An arginine juts from a helix at the edge of a largely hydrophobic patch on the universal stress protein from Desulfitobacteriaceae. That patch, which takes in helices, strands and both ends of the chain, was the site for an 80-residue minibinder. All structures and binding outcomes described here came from computed models of the complex, and none was measured.

The target sequence was: MFKKILVATDASEYSRRALQTALNLAQKFQAEIVLLFVAYTPEAYWGYNSAYSIQITREEIEERGWLTLGAALEGIDIKNIPLKKKMIQGHPSSVILEEIANENIDLVVMGSHGYGPIAGAVLGSVSQRVLRKATCPVLIVK

The starting binder was: MLFIGFVEFEDFLKKYEEIGDNDVLVFISLNNGAIVIFMNLAKVTEESLEEFKKESEKRSSSESSESLEKMKEIMEVFLK

The predicted pose of the binder on its target:
Amino acid sequence: MFKKILVATDASEYSRRALQTALNLAQKFQAEIVLLFVAYTPEAYWGYNSAYSIQITREEIEERGWLTLGAALEGIDIKNIPLKKKMIQGHPSSVILEEIANENIDLVVMGSHGYGPIAGAVLGSVSQRVLRKATCPVLIVK
Amino acid sequence: MLFIGFVEFEDFLKKYEEIGDNDVLVFISLNNGAIVIFMNLAKVTEESLEEFKKESEKRSSSESSESLEKMKEIMEVFLK
Repeated sequence: MFKKILVATDASEYSRRALQTALNLAQKFQAEIVLLFVAYTPEAYWGYNSAYSIQITREEIEERGWLTLGAALEGIDIKNIPLKKKMIQGHPSSVILEEIANENIDLVVMGSHGYGPIAGAVLGSVSQRVLRKATCPVLIVK
Repeated sequence: MLFIGFVEFEDFLKKYEEIGDNDVLVFISLNNGAIVIFMNLAKVTEESLEEFKKESEKRSSSESSESLEKMKEIMEVFLK
């Protein structure tokens, strides 16, 4: 029986549909939800010289992350389902995979696209990497 | 189309395109490489659930058995 469902969100329509599906499942399983937003930071640019250092503060990243989590929930009725919001900085697929262990996740629910989709791709790159490496079932909501 | 069985990830991607606006449950076994089980949850029946149970027993391992049981539980939610 499922007890914890991870929903990865970037507030896109794909991820909002994923959240709604996860809420329906959580109601039937009496499970709780971890709603995760991964703040992909510009640390990927750390190879540039220091004069061009990225100056996004932790506070700004957190503010944007909490706004994204709010937008993901806007207009959605969570009823009585326990829901924990998390914002973590890092690479989306790596953070999602780490959170499976950290939160004892029984099921990952995510959209087919999000976190920088590639135009024309059948399935987003984050979703593909999570599918290849997840240690629990993954539900893709189309 | 409900697919019951184990396929390589590249074959899964091709079949994924055939599924319309329906939810897809995917599990990838980590034992000796990528083994993908996927199904169109809109088409779960008692017969397809029984087929999944038989196929999962043939391929169950210590790393995959819990996840396969969880996939069965999700299929039961979508059973028509």

In the starting model, the binder's first helix laid Phe9, Phe12, Leu13 and Tyr16 against the target around Leu123, Gln128 and Leu131, while its Glu10 formed a salt bridge with that arginine, Arg132. The binder's third helix set Ile74, Val77 and Phe78 against the target's Phe2, Leu25 and Phe29. Between the helices, its second strand lightly brushed the target's final strand. Every swap below was made in the binder, and each mutant was compared with the running best, initially this design.

E17S left predicted binding about the same. Glu17, on the first helix, had rested against the target's Val122, whereas serine only grazed Ala121. The long side chain apparently contributed little.

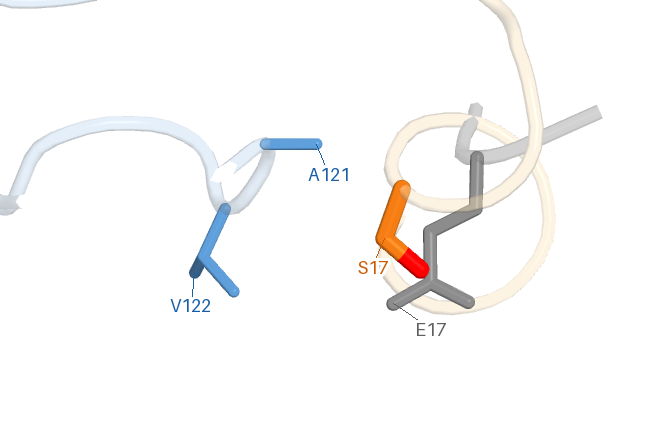
E17S near the target's Ala121 and Val122, with the old side chain in gray, the new one in orange and target residues in blue. Throughout, dashed lines are the polar contacts of just the one model drawn; the text counts only contacts that most of the models share.

D23Y+V24F+F27V+V77W was predicted to bind worse. The first three swaps lay in the second strand, while the last put tryptophan where valine had fitted against the target's Leu25, Lys28 and Phe29. Crowding by the new rings is plausible, but the model could not place this mutant reliably, and no one swap can be blamed.

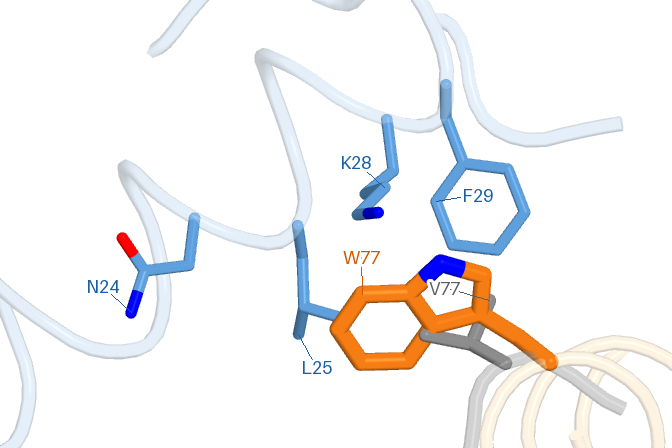
V77W with the target's Asn24, Leu25, Lys28 and Phe29.

The calculation strongly disfavored I74K. Ile74, on the third helix, had nestled against the target's Phe2 and Leu107, and the lysine mutant found no dependable binding position. Burying a charge among nonpolar groups is costly, which probably explains the result.

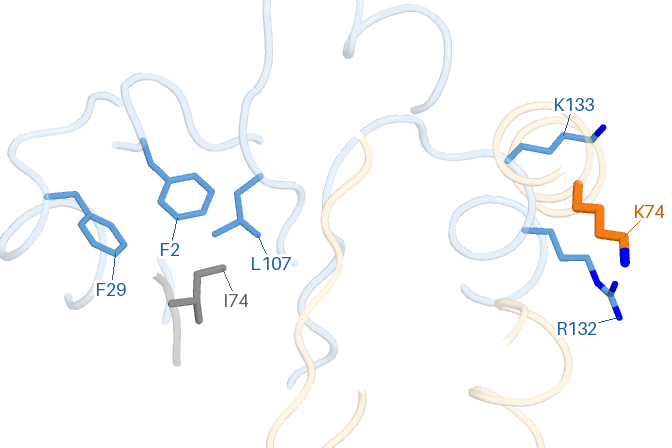
I74K laid onto the earlier design's pose, with target residues including Phe2, Phe29 and Leu107.

L25V made little difference to predicted binding. The binder's Leu25, in the second strand, had only skimmed the target's Val138 and Leu139, and valine sat just as loosely by Leu139, Ile140 and Lys142. There was little packing to lose.

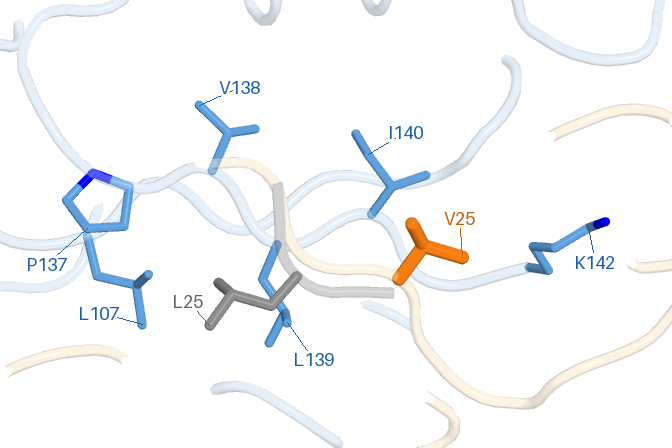
L25V beside the target's Val138, Leu139, Ile140 and Lys142.

F9A+I19A+E73D+I74V was neither favored nor disfavored. Ala9 gave up most of the phenylalanine's contact with the target's Gln128, Leu131 and Arg132, and the binder's Glu10 lost its salt bridge. Ala19 kept a backbone hydrogen bond to the target's Lys142. Asp73 traded a hydrogen bond to the target's Met1 for contact with Phe29, while Val74 held on to Phe2 and exchanged Leu107 for Phe29. The binder's Tyr16 also reached the target's Ser112, and its Ser29 bonded to the backbone of Arg132, so gains may have offset losses.

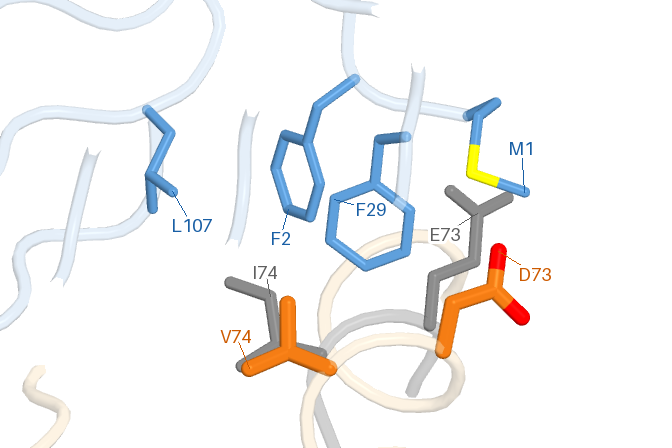
I74V and E73D with the target's Met1, Phe2, Phe29 and Leu107.

With L13W, the prediction hardly moved. Tryptophan kept the leucine's contact with the target's Gln128 and extended to Leu123. Elsewhere, the binder's Val24 met the target's Thr21 and its Glu17 left Val122. There seemed to be room for a large ring, but no net reward.

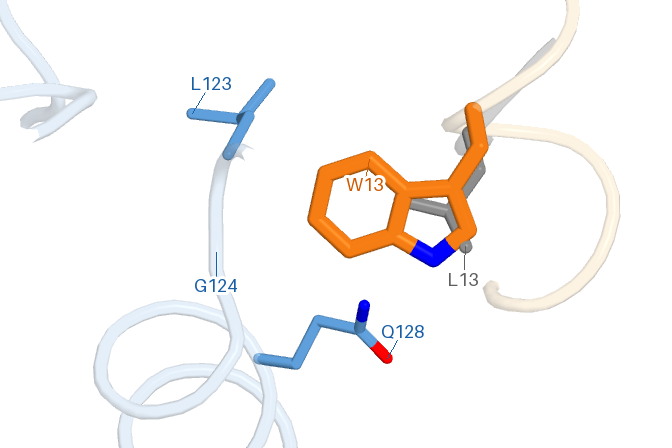
L13W with the target's Leu123, Gly124 and Gln128.

F12Y+V26E+K70L+E73L was disfavored by the calculation. It added a hydroxyl to a ring lying on the target's Leu123 and Leu131, and a charge to the binder's second strand. It also removed the side chains that formed a salt bridge with the target's Asp106 and a hydrogen bond with Met1. Any of these could have hurt, and the modelled complex was too uncertain to separate them.

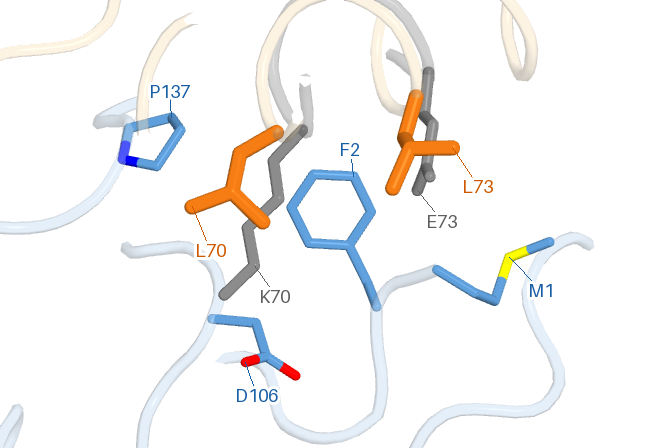
K70L and E73L laid onto the earlier design's pose, with the target's Met1, Phe2, Asp106 and Pro137.

E10L+L41V+E73R+I74S was predicted to bind much worse. The glutamates that had engaged the target's Arg132 and Met1 were gone, a loop residue near Leu139 was shortened, and a small polar serine replaced the isoleucine on Phe2 and Leu107. No trustworthy arrangement emerged. The result was consistent with position 74 needing a nonpolar side chain, though it did not isolate that swap.

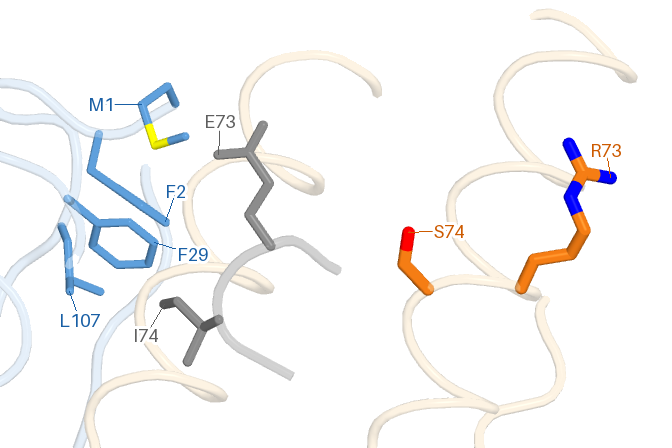
I74S and E73R laid onto the earlier design's pose, with the target's Met1, Phe2, Phe29 and Leu107.

G20P+S29P+A42S+V77A was predicted to bind much better and became the running best. The binder's Ser29 had lacked a steady partner, but proline there settled against the target's Thr135 and Cys136. Ala77 left the target's Leu25, stayed on Lys28 and Phe29, and added a backbone hydrogen bond to Lys28. The loop residues Pro20 and Ser42 made no lasting target contact.

Elsewhere, the binder's Leu25 now leaned on the target's Ile140, and its Glu17 left Val122. Backbone bonds from Tyr16 and Ile19 to the target's Lys142 gave way to a different hydrogen bond from Tyr16. Prolines may have stiffened the binder and alanine may have let its helix sit closer, but the credit belongs to the four swaps together, and all were carried forward.

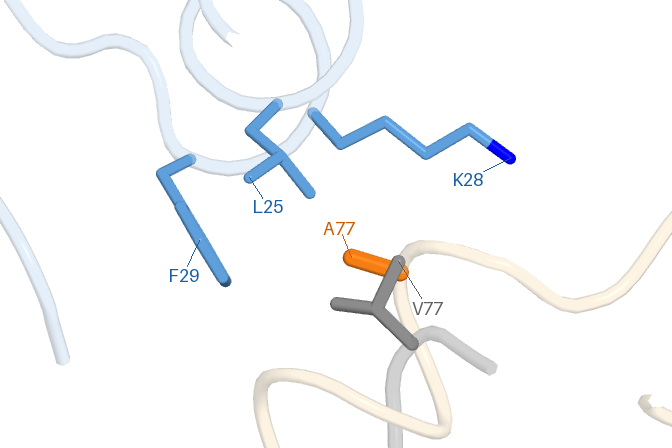
V77A with the target's Leu25, Lys28 and Phe29.

Predicted binding became much worse with V26Q. Glutamine still lay against the target's Leu139, as valine had, but the binder's Pro29 lost Thr135, and its Tyr16 and Ile19 returned to their earlier backbone bonds with Lys142. A polar amide probably suited the leucine poorly, and valine is also the better strand former.

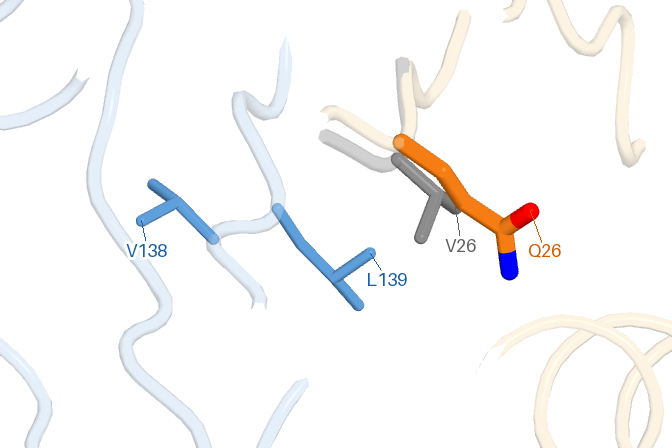
V26Q with the target's Val138 and Leu139.

The calculation favored M75I, which joined the running best. Neither side chain at this third-helix position touched the target consistently. The binder even lost Tyr16's hydrogen bond to the target's Lys142 and Ala77's packing against Lys28, so the contacts did not explain the gain.

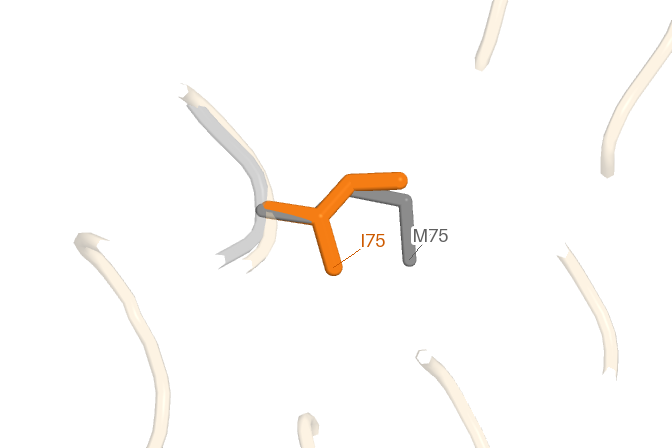
M75I, with no target residue close enough to be drawn.

D23K was heavily disfavored. Lysine kept the main-chain hydrogen bond that Asp23 now made with the target's Lys142, and the binder's Tyr16 and Asn22 added backbone bonds to the same residue. Its Met71 reached the target's Pro137, but its Ile28, Pro29 and Phe78 lost contact with Pro137, Thr135 and Thr21, respectively. A positive charge beside the target's lysine may have shifted the strand, although the aspartate had shown no salt bridge.

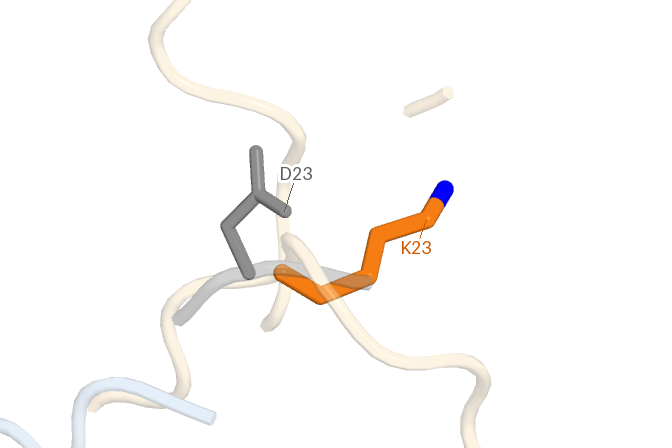
D23K, with no target residue close enough to be drawn.

S67A was predicted to bind better and was added to the running best. Position 67, in the third helix, had no steady target contact before or after. The binder's Ala77 regained the target's Lys28, while its Tyr16 left Ala121. Alanine forms helices more readily than serine, so a steadier helix is one possible reason.

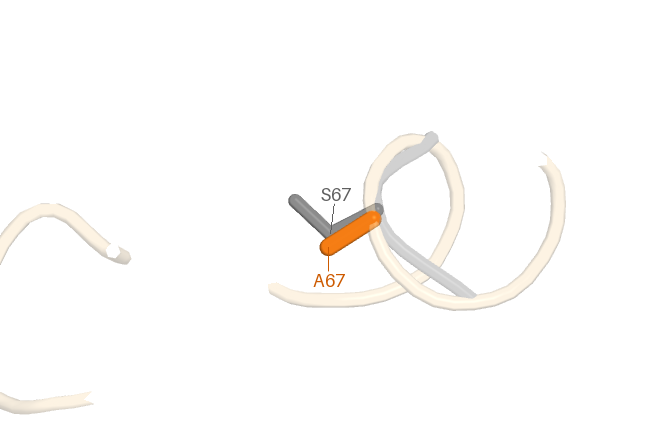
S67A, with no target residue close enough to be drawn.

F27V, on its own, was predicted to bind worse. Valine preserved both the main-chain bond to the target's Val138 and contact with Leu131, yet the binder's Leu13 slipped off Gln128 and its Asn22 off Lys142. The larger ring probably filled the space by Leu131 better and helped seat its neighbors.

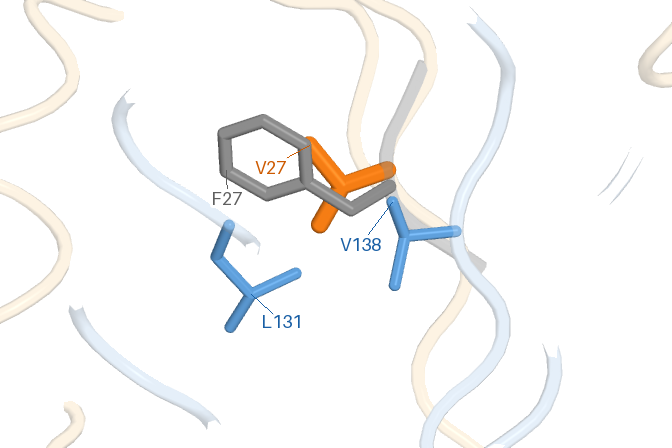
F27V with the target's Leu131 and Val138.

The calculation also disfavored F9L. Leucine retained the target's Leu131 and Arg132 but lost Gln128. Although the binder's Leu13 gained Arg132, its Phe12 came away from Leu123 and Leu131, and its Tyr16 from Leu123. Phe9 seemed to position the first helix in this design, though alanine had been tolerated there alongside other swaps in the starting binder.

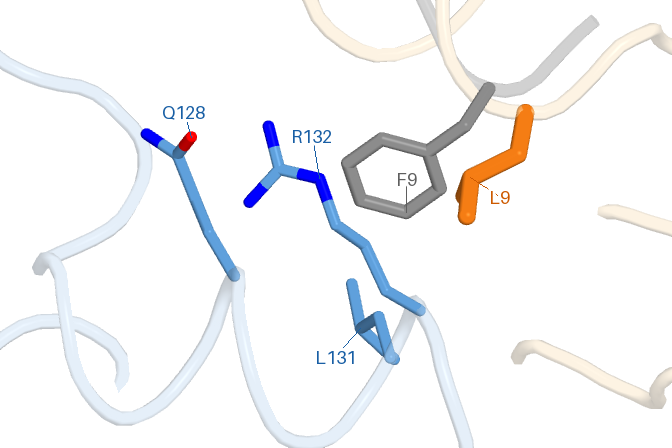
F9L with the target's Gln128, Leu131 and Arg132.

For E10L alone, the prediction was worse binding. The salt bridge to the target's Arg132 gave way to a glancing touch, while the binder's Phe9 and Leu13 lost Gln128 and its Phe12 lost Leu123. The charge pair probably helped hold the helix against the target, a job leucine could not do.

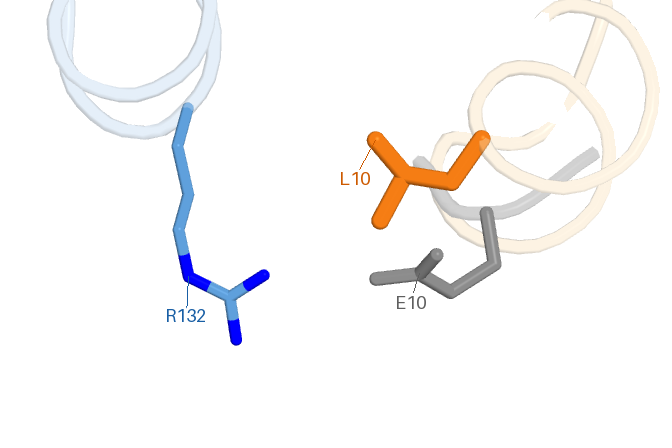
E10L with the target's Arg132.

E10Y+Y16D+P29Y+I74V was strongly disfavored by the calculation. It removed the charged partner of the target's Arg132, replaced the ring on Val122, Leu123 and Lys142 with a short acid, put a bulky ring by Thr135 and Cys136, and trimmed the side chain on Phe2. With no reliable model of the complex, the loss could not be divided among them.

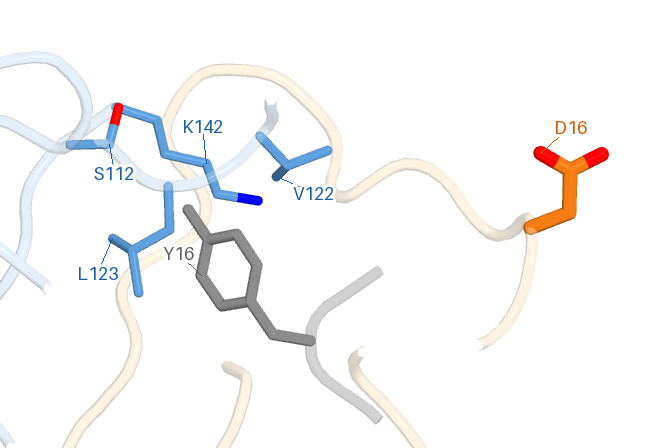
Y16D laid onto the earlier design's pose, with the target's Ser112, Val122, Leu123 and Lys142.

L25T came out about level with the running best. Threonine kept the main-chain bond to the target's Ile140 but lost the leucine's side-chain packing there. The binder's Glu17 regained the target's Val122, and its Asn22 left Lys142. Together with L25V, this suggested that the backbone mattered more here than the side chain.

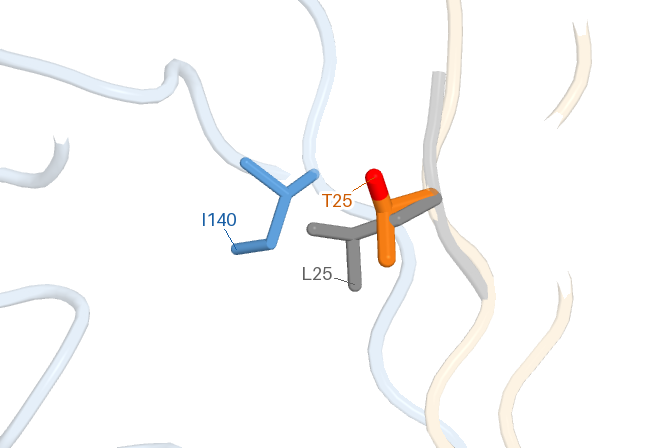
L25T with the target's Ile140.

I19N had no clear effect on predicted binding. Ile19, in a loop, no longer had a steady target contact, and asparagine only brushed the target's Lys142, which the binder's Asn22 ceased to pack against. This position appeared to ask little of its side chain.

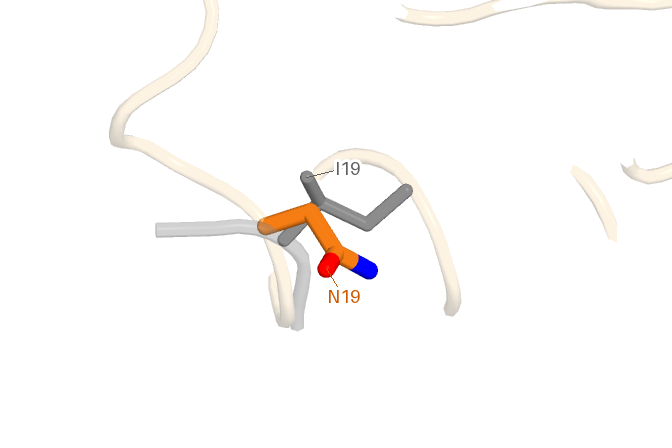
I19N, with no target residue close enough to be drawn.

The best design overall was therefore G20P+S29P+A42S+S67A+M75I+V77A. It was predicted to bind much better than the starting design, and its interface was modelled with confidence.

Its sequence was: MLFIGFVEFEDFLKKYEEIPDNDVLVFIPLNNGAIVIFMNLSKVTEESLEEFKKESEKRSSSESSEALEKMKEIIEAFLK

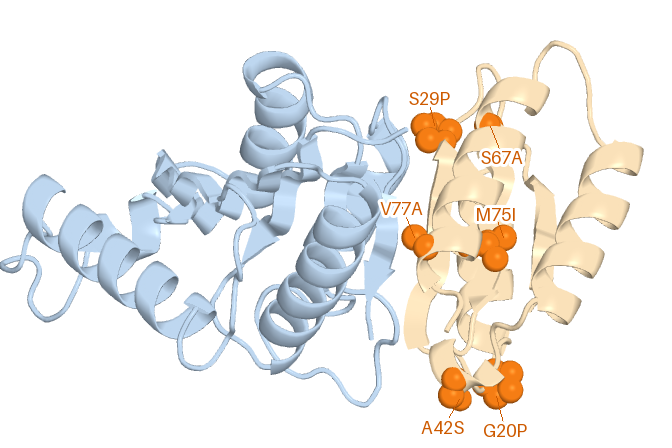
The final complex, with the target in pale blue, the binder in pale orange and side chains that differ from the start as orange spheres.

For this target, the predictions favored a binder that paired a strand with the target's final strand and flanked it with two helices. Main-chain hydrogen bonds joined the binder's Asp23, Leu25 and Phe27 to the target's Lys142, Ile140 and Val138. Along that strand, the calculation preferred aspartate to lysine at 23, nonpolar valine at 26 against the target's Leu139, and an aromatic ring at 27 against Leu131.

On the first helix, the predictions favored phenylalanine at 9 and an acid at 10 facing the target's Arg132, with the rings of Phe12 and Tyr16 covering Leu123, though those two were never swapped alone. On the third helix, they favored a nonpolar side chain at 74 against the target's Phe2, while the binder's Phe78 covered Thr21, Leu25 and Leu139. Pro29 and the small Ala77 were favored only as part of a group, and Ala67 and Ile75 helped without steady target contact. Binder positions 13, 17, 19 and 25 tolerated the swaps tried. The changes to avoid, by these predictions, were a positive charge at 23 or 74, a polar side chain at 26, smaller residues in place of the rings at 9 and 27, and loss of the acid at 10.